The target is a thioesterase from Cyclobacterium: MNKNQQRFINYMSRFVTYTWYMLGNLPSVVFWGVRIKKINMDSCQTTIPYNWRTKNPFKSIYFATLCGGAELASGSLCLLHLTGSEKFSMLVVDLNAQFVKKADAEITMQCEDGHLIQQTLSGLAQPGDTSTLKTTIIGHNPNNEIVAKFEVTWSFKRK

The starting nanobody, numbered sequentially along its chain, is: QVQLVESGGGVVQPGRSLRLSCAASGFTISSYAMGWYRQAPGKQRELVAYIYSLVDITRYADSVKGRFTISRDNSKNTMYLQMNSLKPEDTAVYYCARLKSFVDDYEYWGQGTQVTVSS

Here is the predicted structure of the unmutated complex.
């Protein structure tokens, strides 16, 4: 882990610096109250509160907010691995969701693909090299019951 | 204190099978993401397979897909790597690891077990 990656973790883990960054770059997560709960080189957790900003008409969390929380968990982990290394771009190219249980409480989304992301990026040896990676994100409620399963596929290009 | 002890390595002929075991102590194996890594002489350590915390979702390196299976037995607090159709390219020291958690933010590694595939 390099100094820029440690700075990324510190910046995204603190409420004030995260909020400042997201107000300018992804204000929807600020409105919803979606946050990075914890992040390290191996995994990322985001949280989605259940409240008037995130609810749907059926007393559960709006599916787009669940998708946003899952994508943020995976995307933040990818960005961490991209930080301070060679120049890369990344883009979501697919999202698959299975909603297993009603999400009517705070949901934690977790992506644990850090080592797979690292290995994928290390294989991009020259500018112009591309690869795709399917990441998996599991959402669970406060009782540790799975409420949703996501697959977010990223495309990486070394610049 | 967290300890991981690998076993089951050895010398085998190509096309044969081996099963590696990783006995864990000091923590509950199902609560953490766990993985197998390997390092061949002169090469960097590479991911082989891992299994998610709390769920039985598994991921594999492309070079071992369809040949290797990671699993865990929570009653024995032990993780396994079933290695079928072994190739000379699989020759390496194999390590089990507990990936970073949000409790203590440390990776824990075993001592490694040698697997040698040669005729």
């Amino acid at each position: 882990m390099n100094k820029n990656q440690q700075r990324f973790i510190n910046y995204m883990s603190r409420f004030v610096t995260y909020t400042w960054y997201m107000l300018g770059n992804l204000p929807s997560v600020v409105f919803w109250g979606v946050r990075i709960k914890k992040i390290n080189m191996d995994s990322c957790q985001t949280t989605i509160p259940y409240n008037w900003r995130t609810k749907n008409p059926f007393k559960s969390i709006y599916f787009a907010t669940l998708c946003g929380g899952a994508e943020l968990a995976s995307g933040s982990l990818c960005l961490l691995h991209l930080t301070g290394s060679e120049k890369f771009s990344m883009l979501v190219v697919d999202l698959n969701a299975q909603f297993v249980k009603k999400a009517d409480a705070e949901i934690t989304m977790q992506c644990e693909d850090g080592h797979l992301i690292q290995q994928t990026l290390s294989g991009l040896a020259q500018p112009g090299d591309t690869s795709t990676l399917k990441t998996t994100i599991i959402g669970h409620n406060p009782n540790n019951e799975i409420v949703a399963k996501f697959e977010v596929t990223w495309s990486f290009k070394r610049k | 204190q967290v300890q991981l002890v690998e076993s089951g390595g050895g010398v085998v002929q190509p096309g044969r099978s081996l099963r590696l075991s990783c006995a864990a102590s000091g923590f509950t194996i199902s609560s953490y993401a766990m993985g197998w890594y390997r390092q061949a002489p002169g090469k960097q350590r590479e991911l082989v397979a891992y299994i998610y915390s709390l769920v039985d979702i598994t991921r594999y390196a492309d070079s071992v897909k369809g040949r290797f299976t990671i699993s865990r037995d929570n009653s024995k607090n032990t993780m396994y790597l079933q290695m079928n159709s072994l190739k000379p390219e699989d020759t390496a020291v194999y390590y089990c690891a507990r990936l970073k958690s949000f409790v203590d933010d440390y990776e824990y590694w075993g001592q490694g077990t040698q697997v040698t595939v040669s005729s």

All structures and binding changes here are computational predictions, not measurements.

## Y52->R

What happens when the binder's CDR2 takes the swap Y52->R? Predicted binding diminishes sharply. The tyrosine rests against target E112 and T136 and hydrogen-bonds to D113 and the T136 backbone. Arginine might seem suited to these acidic neighbors, but the candidate cannot be placed reliably, suggesting that charge is no substitute for the ring's fit.

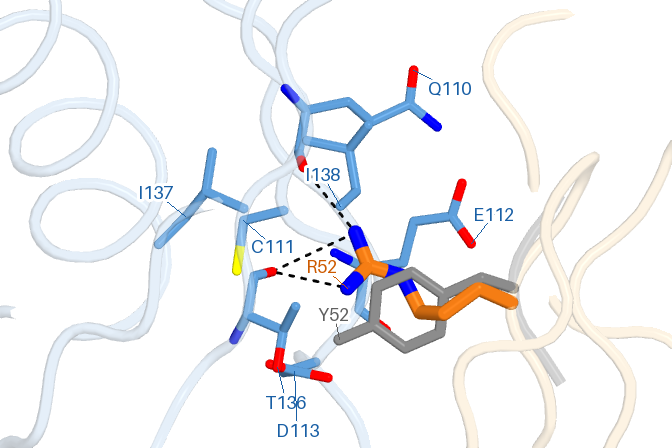
Y52->R near target E112, D113 and T136, with the old side chain gray, the new one orange and target residues blue. In every panel, a dashed line is a polar contact in that particular model; the text counts only contacts that most of the models share.

## K100->R

Does trading one positive residue for another, K100->R in CDR3, matter? It is predicted to boost binding greatly. Like lysine, arginine lies against target N40 and D42 and bonds to D42 through its backbone, but it adds a salt bridge to D42, probably because its broad guanidinium group pairs well with the carboxylate.

Nearby, binder S101 gains a backbone hydrogen bond to target N40, and binder D105 a salt bridge to target K38, while the binder's Y52 loses its bond to target T136. This candidate becomes the running best.

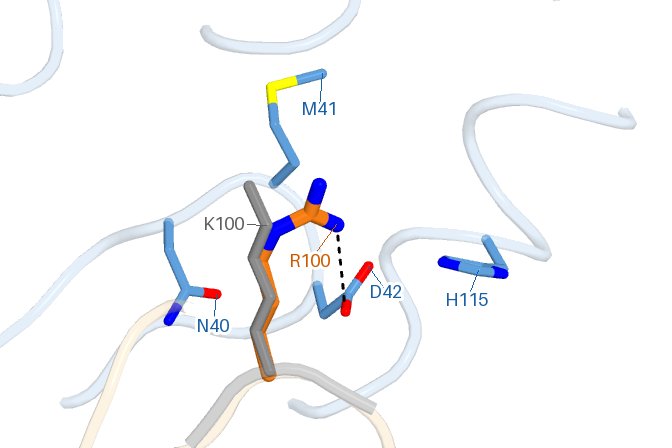
K100->R beside target N40, M41 and D42.

## A33->K

How does a long, charged side chain fare in CDR1, with A33->K? The swap is predicted to diminish binding severely. Both alanine and lysine only graze target E112, but the binder now sits differently on the target. The lysine may be too bulky for the earlier arrangement.

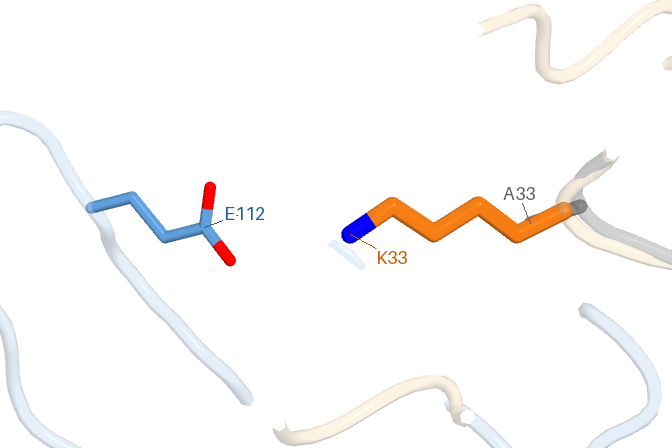
A33->K near target E112, with the old binder laid onto the new pose.

## R100->D

What if R100->D reverses the charge in CDR3? Modelled binding falls steeply. Aspartate keeps the backbone bond to target D42 and hydrogen-bonds to target N40, but the salt bridge gives way to neighboring negative charges. Their repulsion likely adds to the cost.

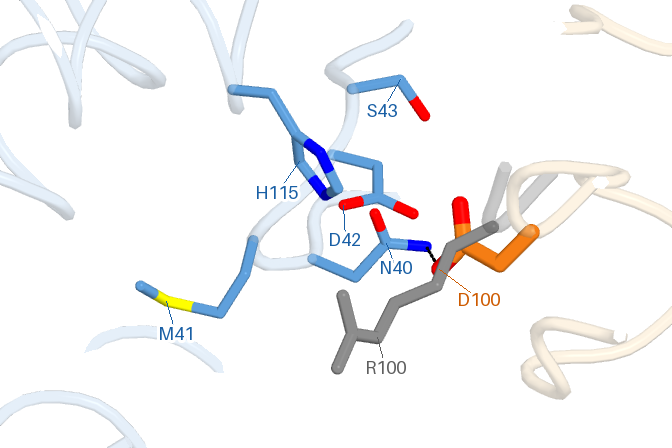
R100->D beside target N40, D42 and S43.

## Y52->H

What does a different ring do in CDR2, with Y52->H? It is predicted to diminish binding. Histidine hydrogen-bonds to target E112 and D113 but lacks tyrosine's packing against E112 and T136. Polar bonds alone apparently do not replace the larger ring's surface.

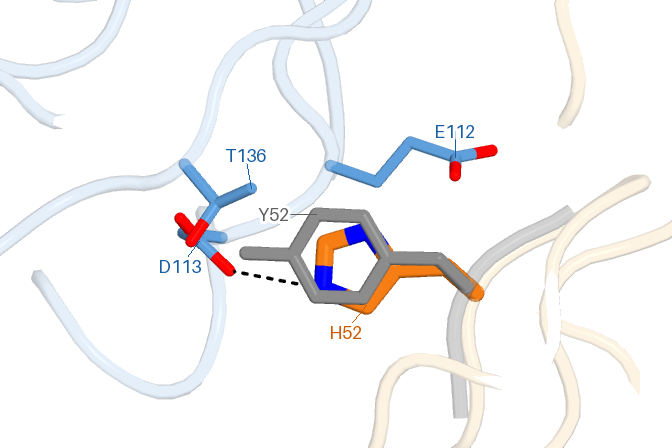
Y52->H among target E112, D113 and T136.

## S101->F

Suppose CDR3 gains an aromatic residue through S101->F: what follows? Predicted binding is greatly diminished. Serine bonds to target N40 through its backbone, whereas the phenylalanine candidate has no dependable placement. Even a residue that interacts through its backbone may have little room for a large side chain.

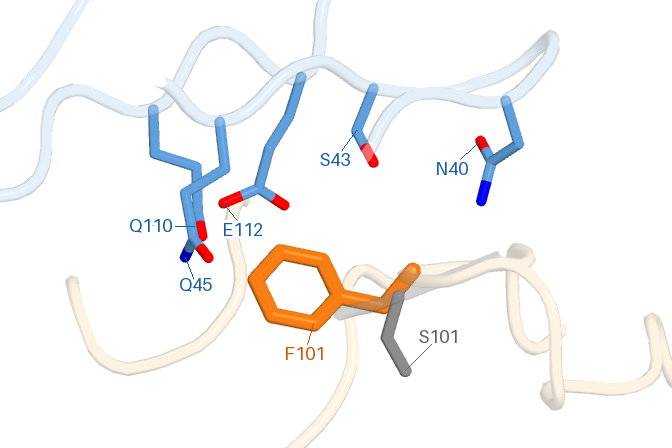
S101->F near target N40, S43 and Q45.

## S53->A/L99->V

What comes of trimming CDR2 and CDR3 together, with S53->A/L99->V? The pair is predicted to diminish binding strongly. Binder S53 hydrogen-bonds to target Q110 and E112, while binder L99 only brushes target D42 and H115. Losing the serine hydroxyl is a plausible cause, but the new complex is uncertain and neither swap is tested alone.

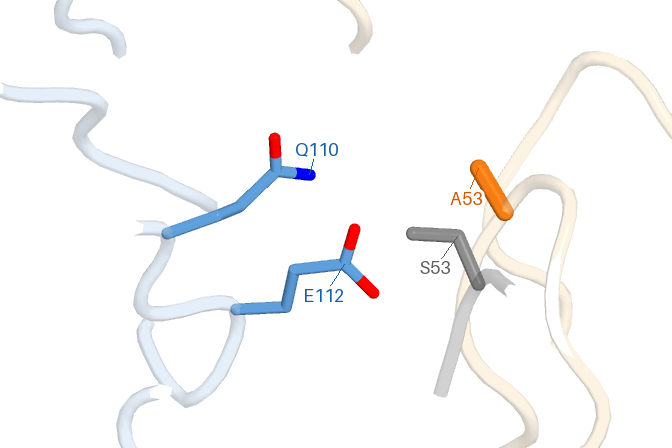
S53->A beside target Q110 and E112.

## R59->L/L99->G

How about R59->L/L99->G, in the same two loops? Computed binding drops far below the running best. Before the swaps, binder R59 leans on target L116 and binder L99 makes only glancing contact; afterward, no trustworthy arrangement emerges. Lost charge, a more flexible CDR3, or both could be responsible.

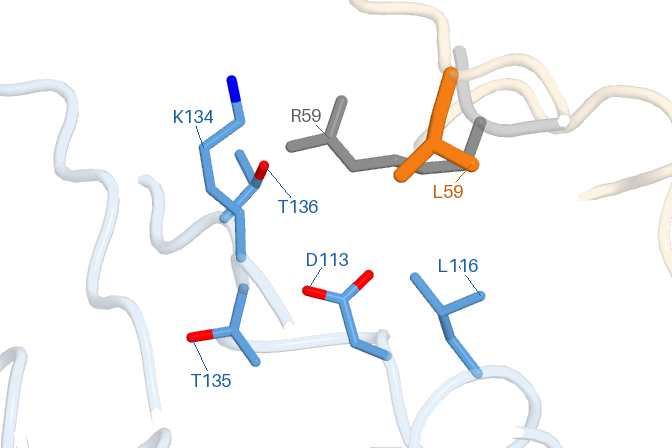
R59->L near target D113, L116 and K134.

## R100->E

Where does the longer acidic side chain of R100->E leave the binder? This swap, too, is predicted to diminish binding sharply. Glutamate preserves the packing on target N40 and D42 and the backbone bond, yet faces D42 with a like charge in place of a salt bridge. With so much else retained, charge is the likely explanation.

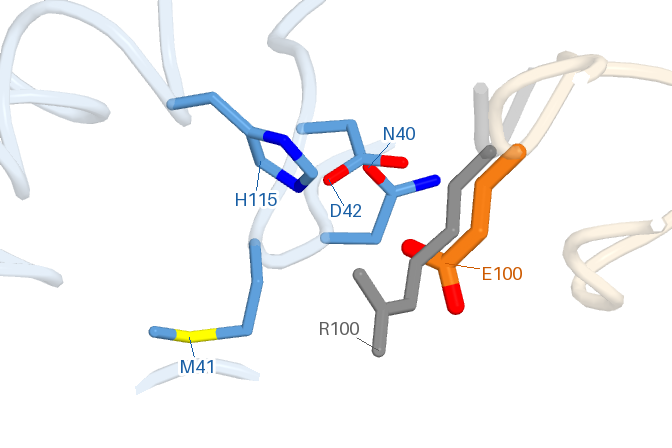
R100->E beside target N40, M41 and D42.

## Y50->D

What is the effect of Y50->D in CDR2? A large loss of binding is predicted. Tyrosine hydrogen-bonds to target D113 and nestles against D113 and L116. The candidate's position is unresolved, but aspartate would plausibly both remove that packing and bring negative charge to an acidic patch.

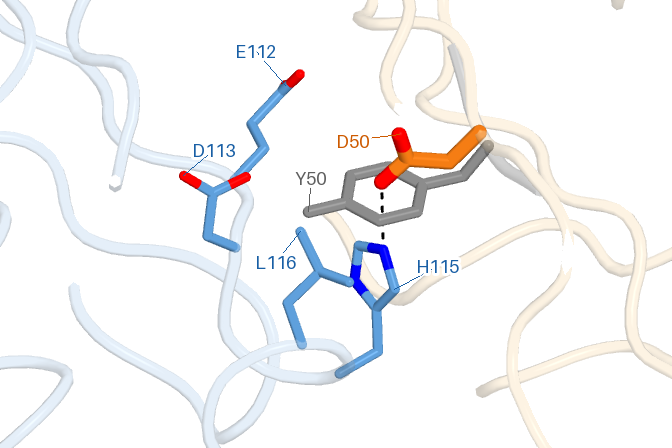
Y50->D near target E112, D113, H115 and L116.

## Y50->N/S101->Y

What if CDR2 gives up a tyrosine and CDR3 receives one, in Y50->N/S101->Y? Predicted binding diminishes heavily. In the running best, Y50 meets target D113 and L116, and the binder's S101 bonds to target N40. The candidate cannot be positioned with confidence, and since both sites have proved sensitive alone, either swap could be the cause.

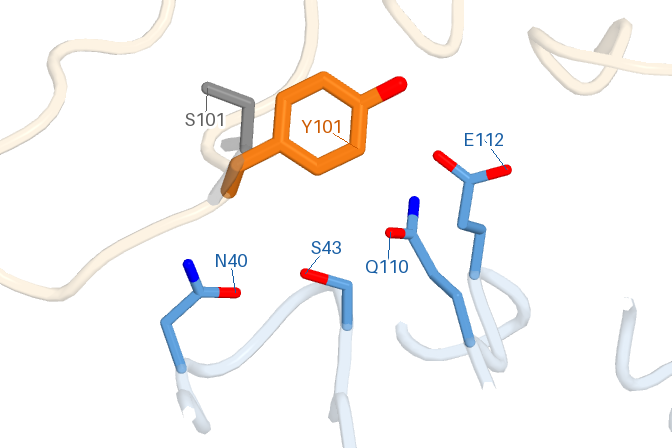
S101->Y near target N40, S43, Q110 and E112, with the candidate laid onto the earlier design's pose.

## A33->G/V55->A

How do smaller residues in CDR1 and CDR2 fare, with A33->G/V55->A? Together they are predicted to boost binding. Binder position 33 still just skims target E112, and A55 only brushes target I138 and I146, where valine was packed.

Elsewhere, binder Y50 shifts its hydrogen bond from target D113 to E112 and leaves L116, binder Y52 gains packing on target D113, and framework Y37 loses its bond to target H115. Smaller residues may let the loops settle differently, though neither swap can be credited alone. Both enter the running best.

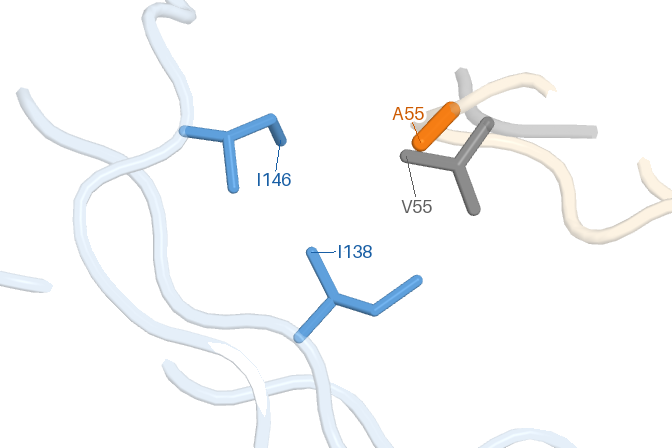
V55->A beside target I138 and I146.

## R100->Y

What does a neutral ring bring to CDR3 in R100->Y? It is expected to diminish binding. Tyrosine still lies against target N40 and D42, but gives up arginine's contact with M41 and its salt bridge and backbone bond to D42. Binder S101 also loses its bond to target N40, and a salt bridge gained between binder D105 and target K38 seems not to compensate.

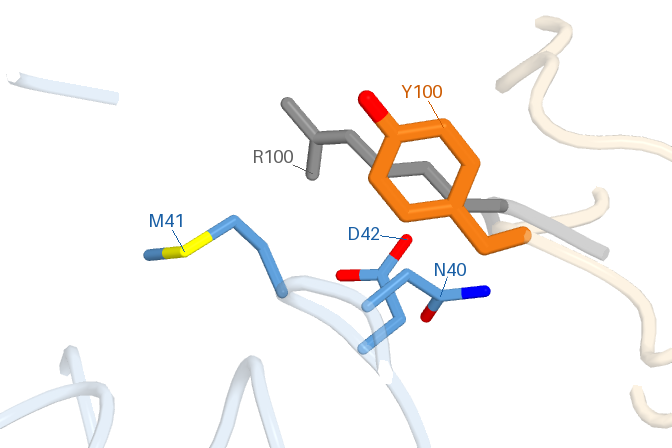
R100->Y beside target N40, M41 and D42.

## Y50->N/F102->L

What happens when Y50->N/F102->L replaces rings in both CDR2 and CDR3? Modelled binding diminishes greatly. Binder Y50 had packed against and bonded to target E112, while binder F102 covered target K38 to N40 and S43 to Q45. The new complex is too uncertain to read. Every candidate lacking Y50 has fared poorly, which casts suspicion on that swap without isolating it.

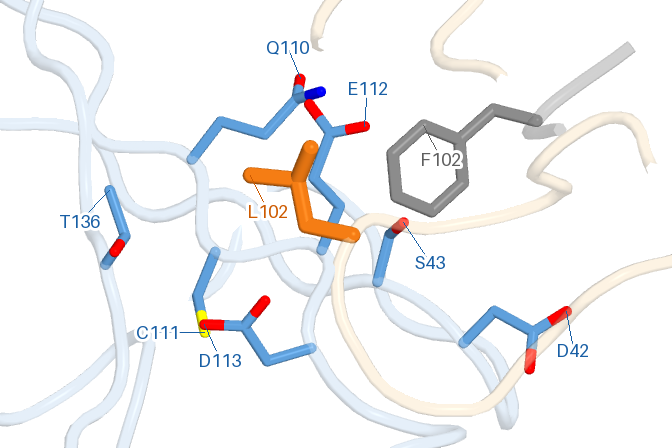
F102->L near target D42, S43, Q110 and E112, with the candidate laid onto the earlier design's pose.

## T58->S/F102->G

And what of T58->S/F102->G, again in CDR2 and CDR3? Predicted binding is essentially unchanged. Neither residue at binder position 58 keeps steady contact with the target. Glycine sheds phenylalanine's broad packing but bonds to target N40 through its backbone. Meanwhile, binder Y37 regains its bond to target H115, and binder E107 no longer sits close to the like-charged target D42. These changes may offset the missing ring. The running best stays as it is.

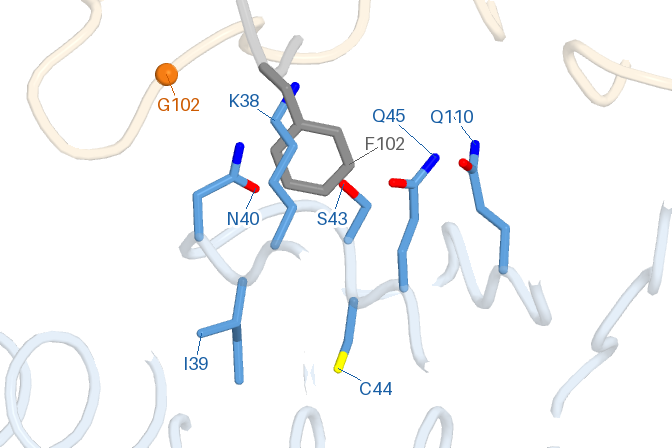
F102->G beside target K38, N40, S43 and Q45.

## Y52->N

How does a small amide serve in CDR2, with Y52->N? It is predicted to diminish binding severely. By now the tyrosine touches target E112, D113, T136 and I138 and hydrogen-bonds to D113. Asparagine probably cannot span that surface, and the candidate finds no convincing placement.

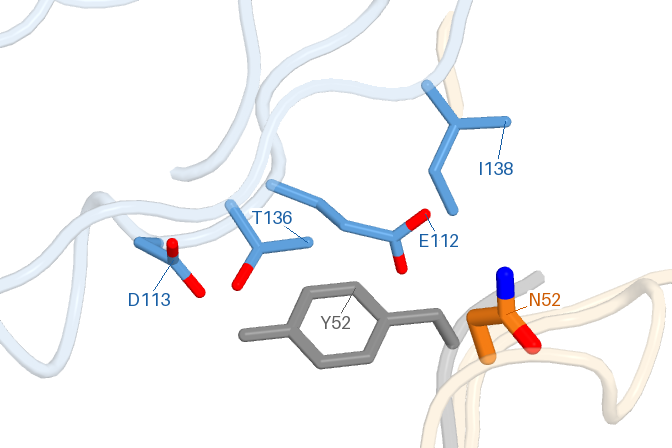
Y52->N near target E112, D113, T136 and I138, with the candidate laid onto the earlier design's pose.

## Y52->G

What if Y52->G removes that side chain altogether? Computed binding again falls a long way. Glycine scarcely reaches target E112, and the ring's packing and hydrogen bond disappear. Binder L47 and Y50 pick up contact with target H115, but binder F102 loses its hold on target I39 and N40, suggesting that the disturbance spreads beyond CDR2.

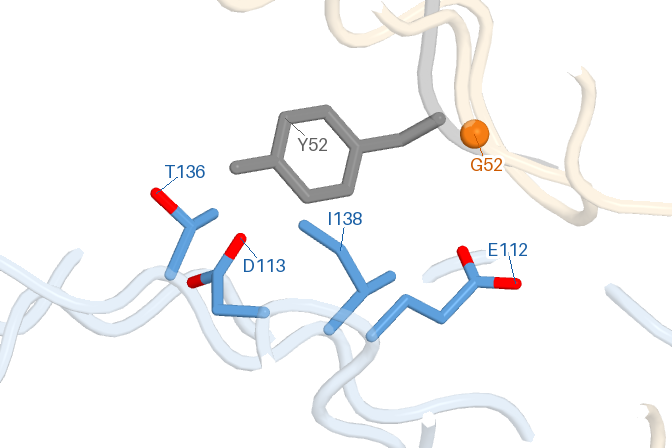
Y52->G among target E112, D113, T136 and I138.

## L99->R

What does exchanging a hydrophobic residue for a charged one do in CDR3, with L99->R? The swap is predicted to boost binding. Arginine keeps leucine's packing against target D42 and H115 and adds a salt bridge to D42, which now pairs with both R99 and R100 of the binder. Binder Y37, L47 and Y50 also gain contacts with target H115, although binder W109 loses its own. Better charge pairing is the likely benefit, and the candidate becomes the running best.

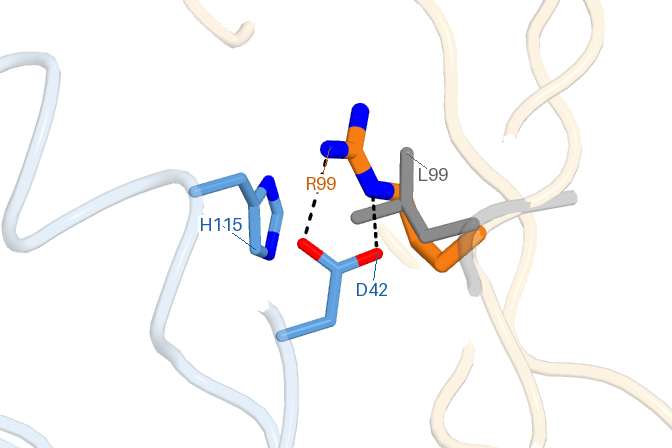
L99->R beside target D42 and H115.

## What this target wants

The best design overall carries A33->G/V55->A/L99->R/K100->R and is predicted to bind far better than the start: QVQLVESGGGVVQPGRSLRLSCAASGFTISSYGMGWYRQAPGKQRELVAYIYSLADITRYADSVKGRFTISRDNSKNTMYLQMNSLKPEDTAVYYCARRRSFVDDYEYWGQGTQVTVSS

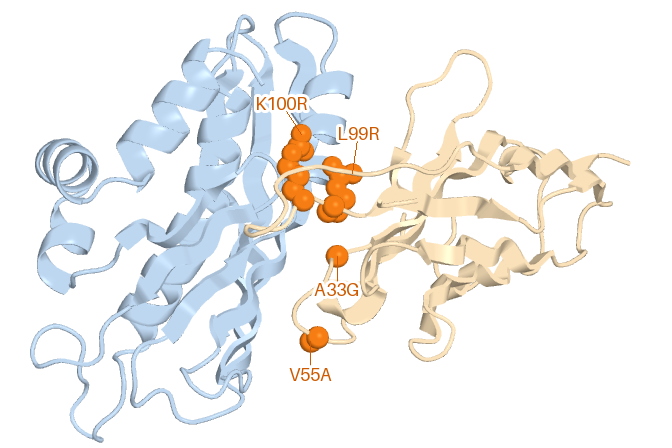
The whole final complex, with the target pale blue, the binder pale orange and side chains that differ from the start as orange spheres.

The predictions favor positive charge facing target D42, with arginine at binder positions 99 and 100. They also favor tyrosines at binder positions 50 and 52, whose rings combine packing with hydrogen bonds around target E112 and D113. In support, binder S53 bonds to target Q110 and E112, binder R59 pairs with target D113, and framework Y37 and L47 meet the target helix bearing H115.

Small residues are preferred at binder positions 33 and 55, at least in combination, and serine fares better than an aromatic residue at 101. The binder's F102 makes broad contact yet can become glycine alongside T58->S with little predicted change, so extensive contact need not mean that a residue is essential. The predictions argue against acids at binder positions 50 and 100, lysine at 33, bulky rings at 101, and every replacement tried for Y52.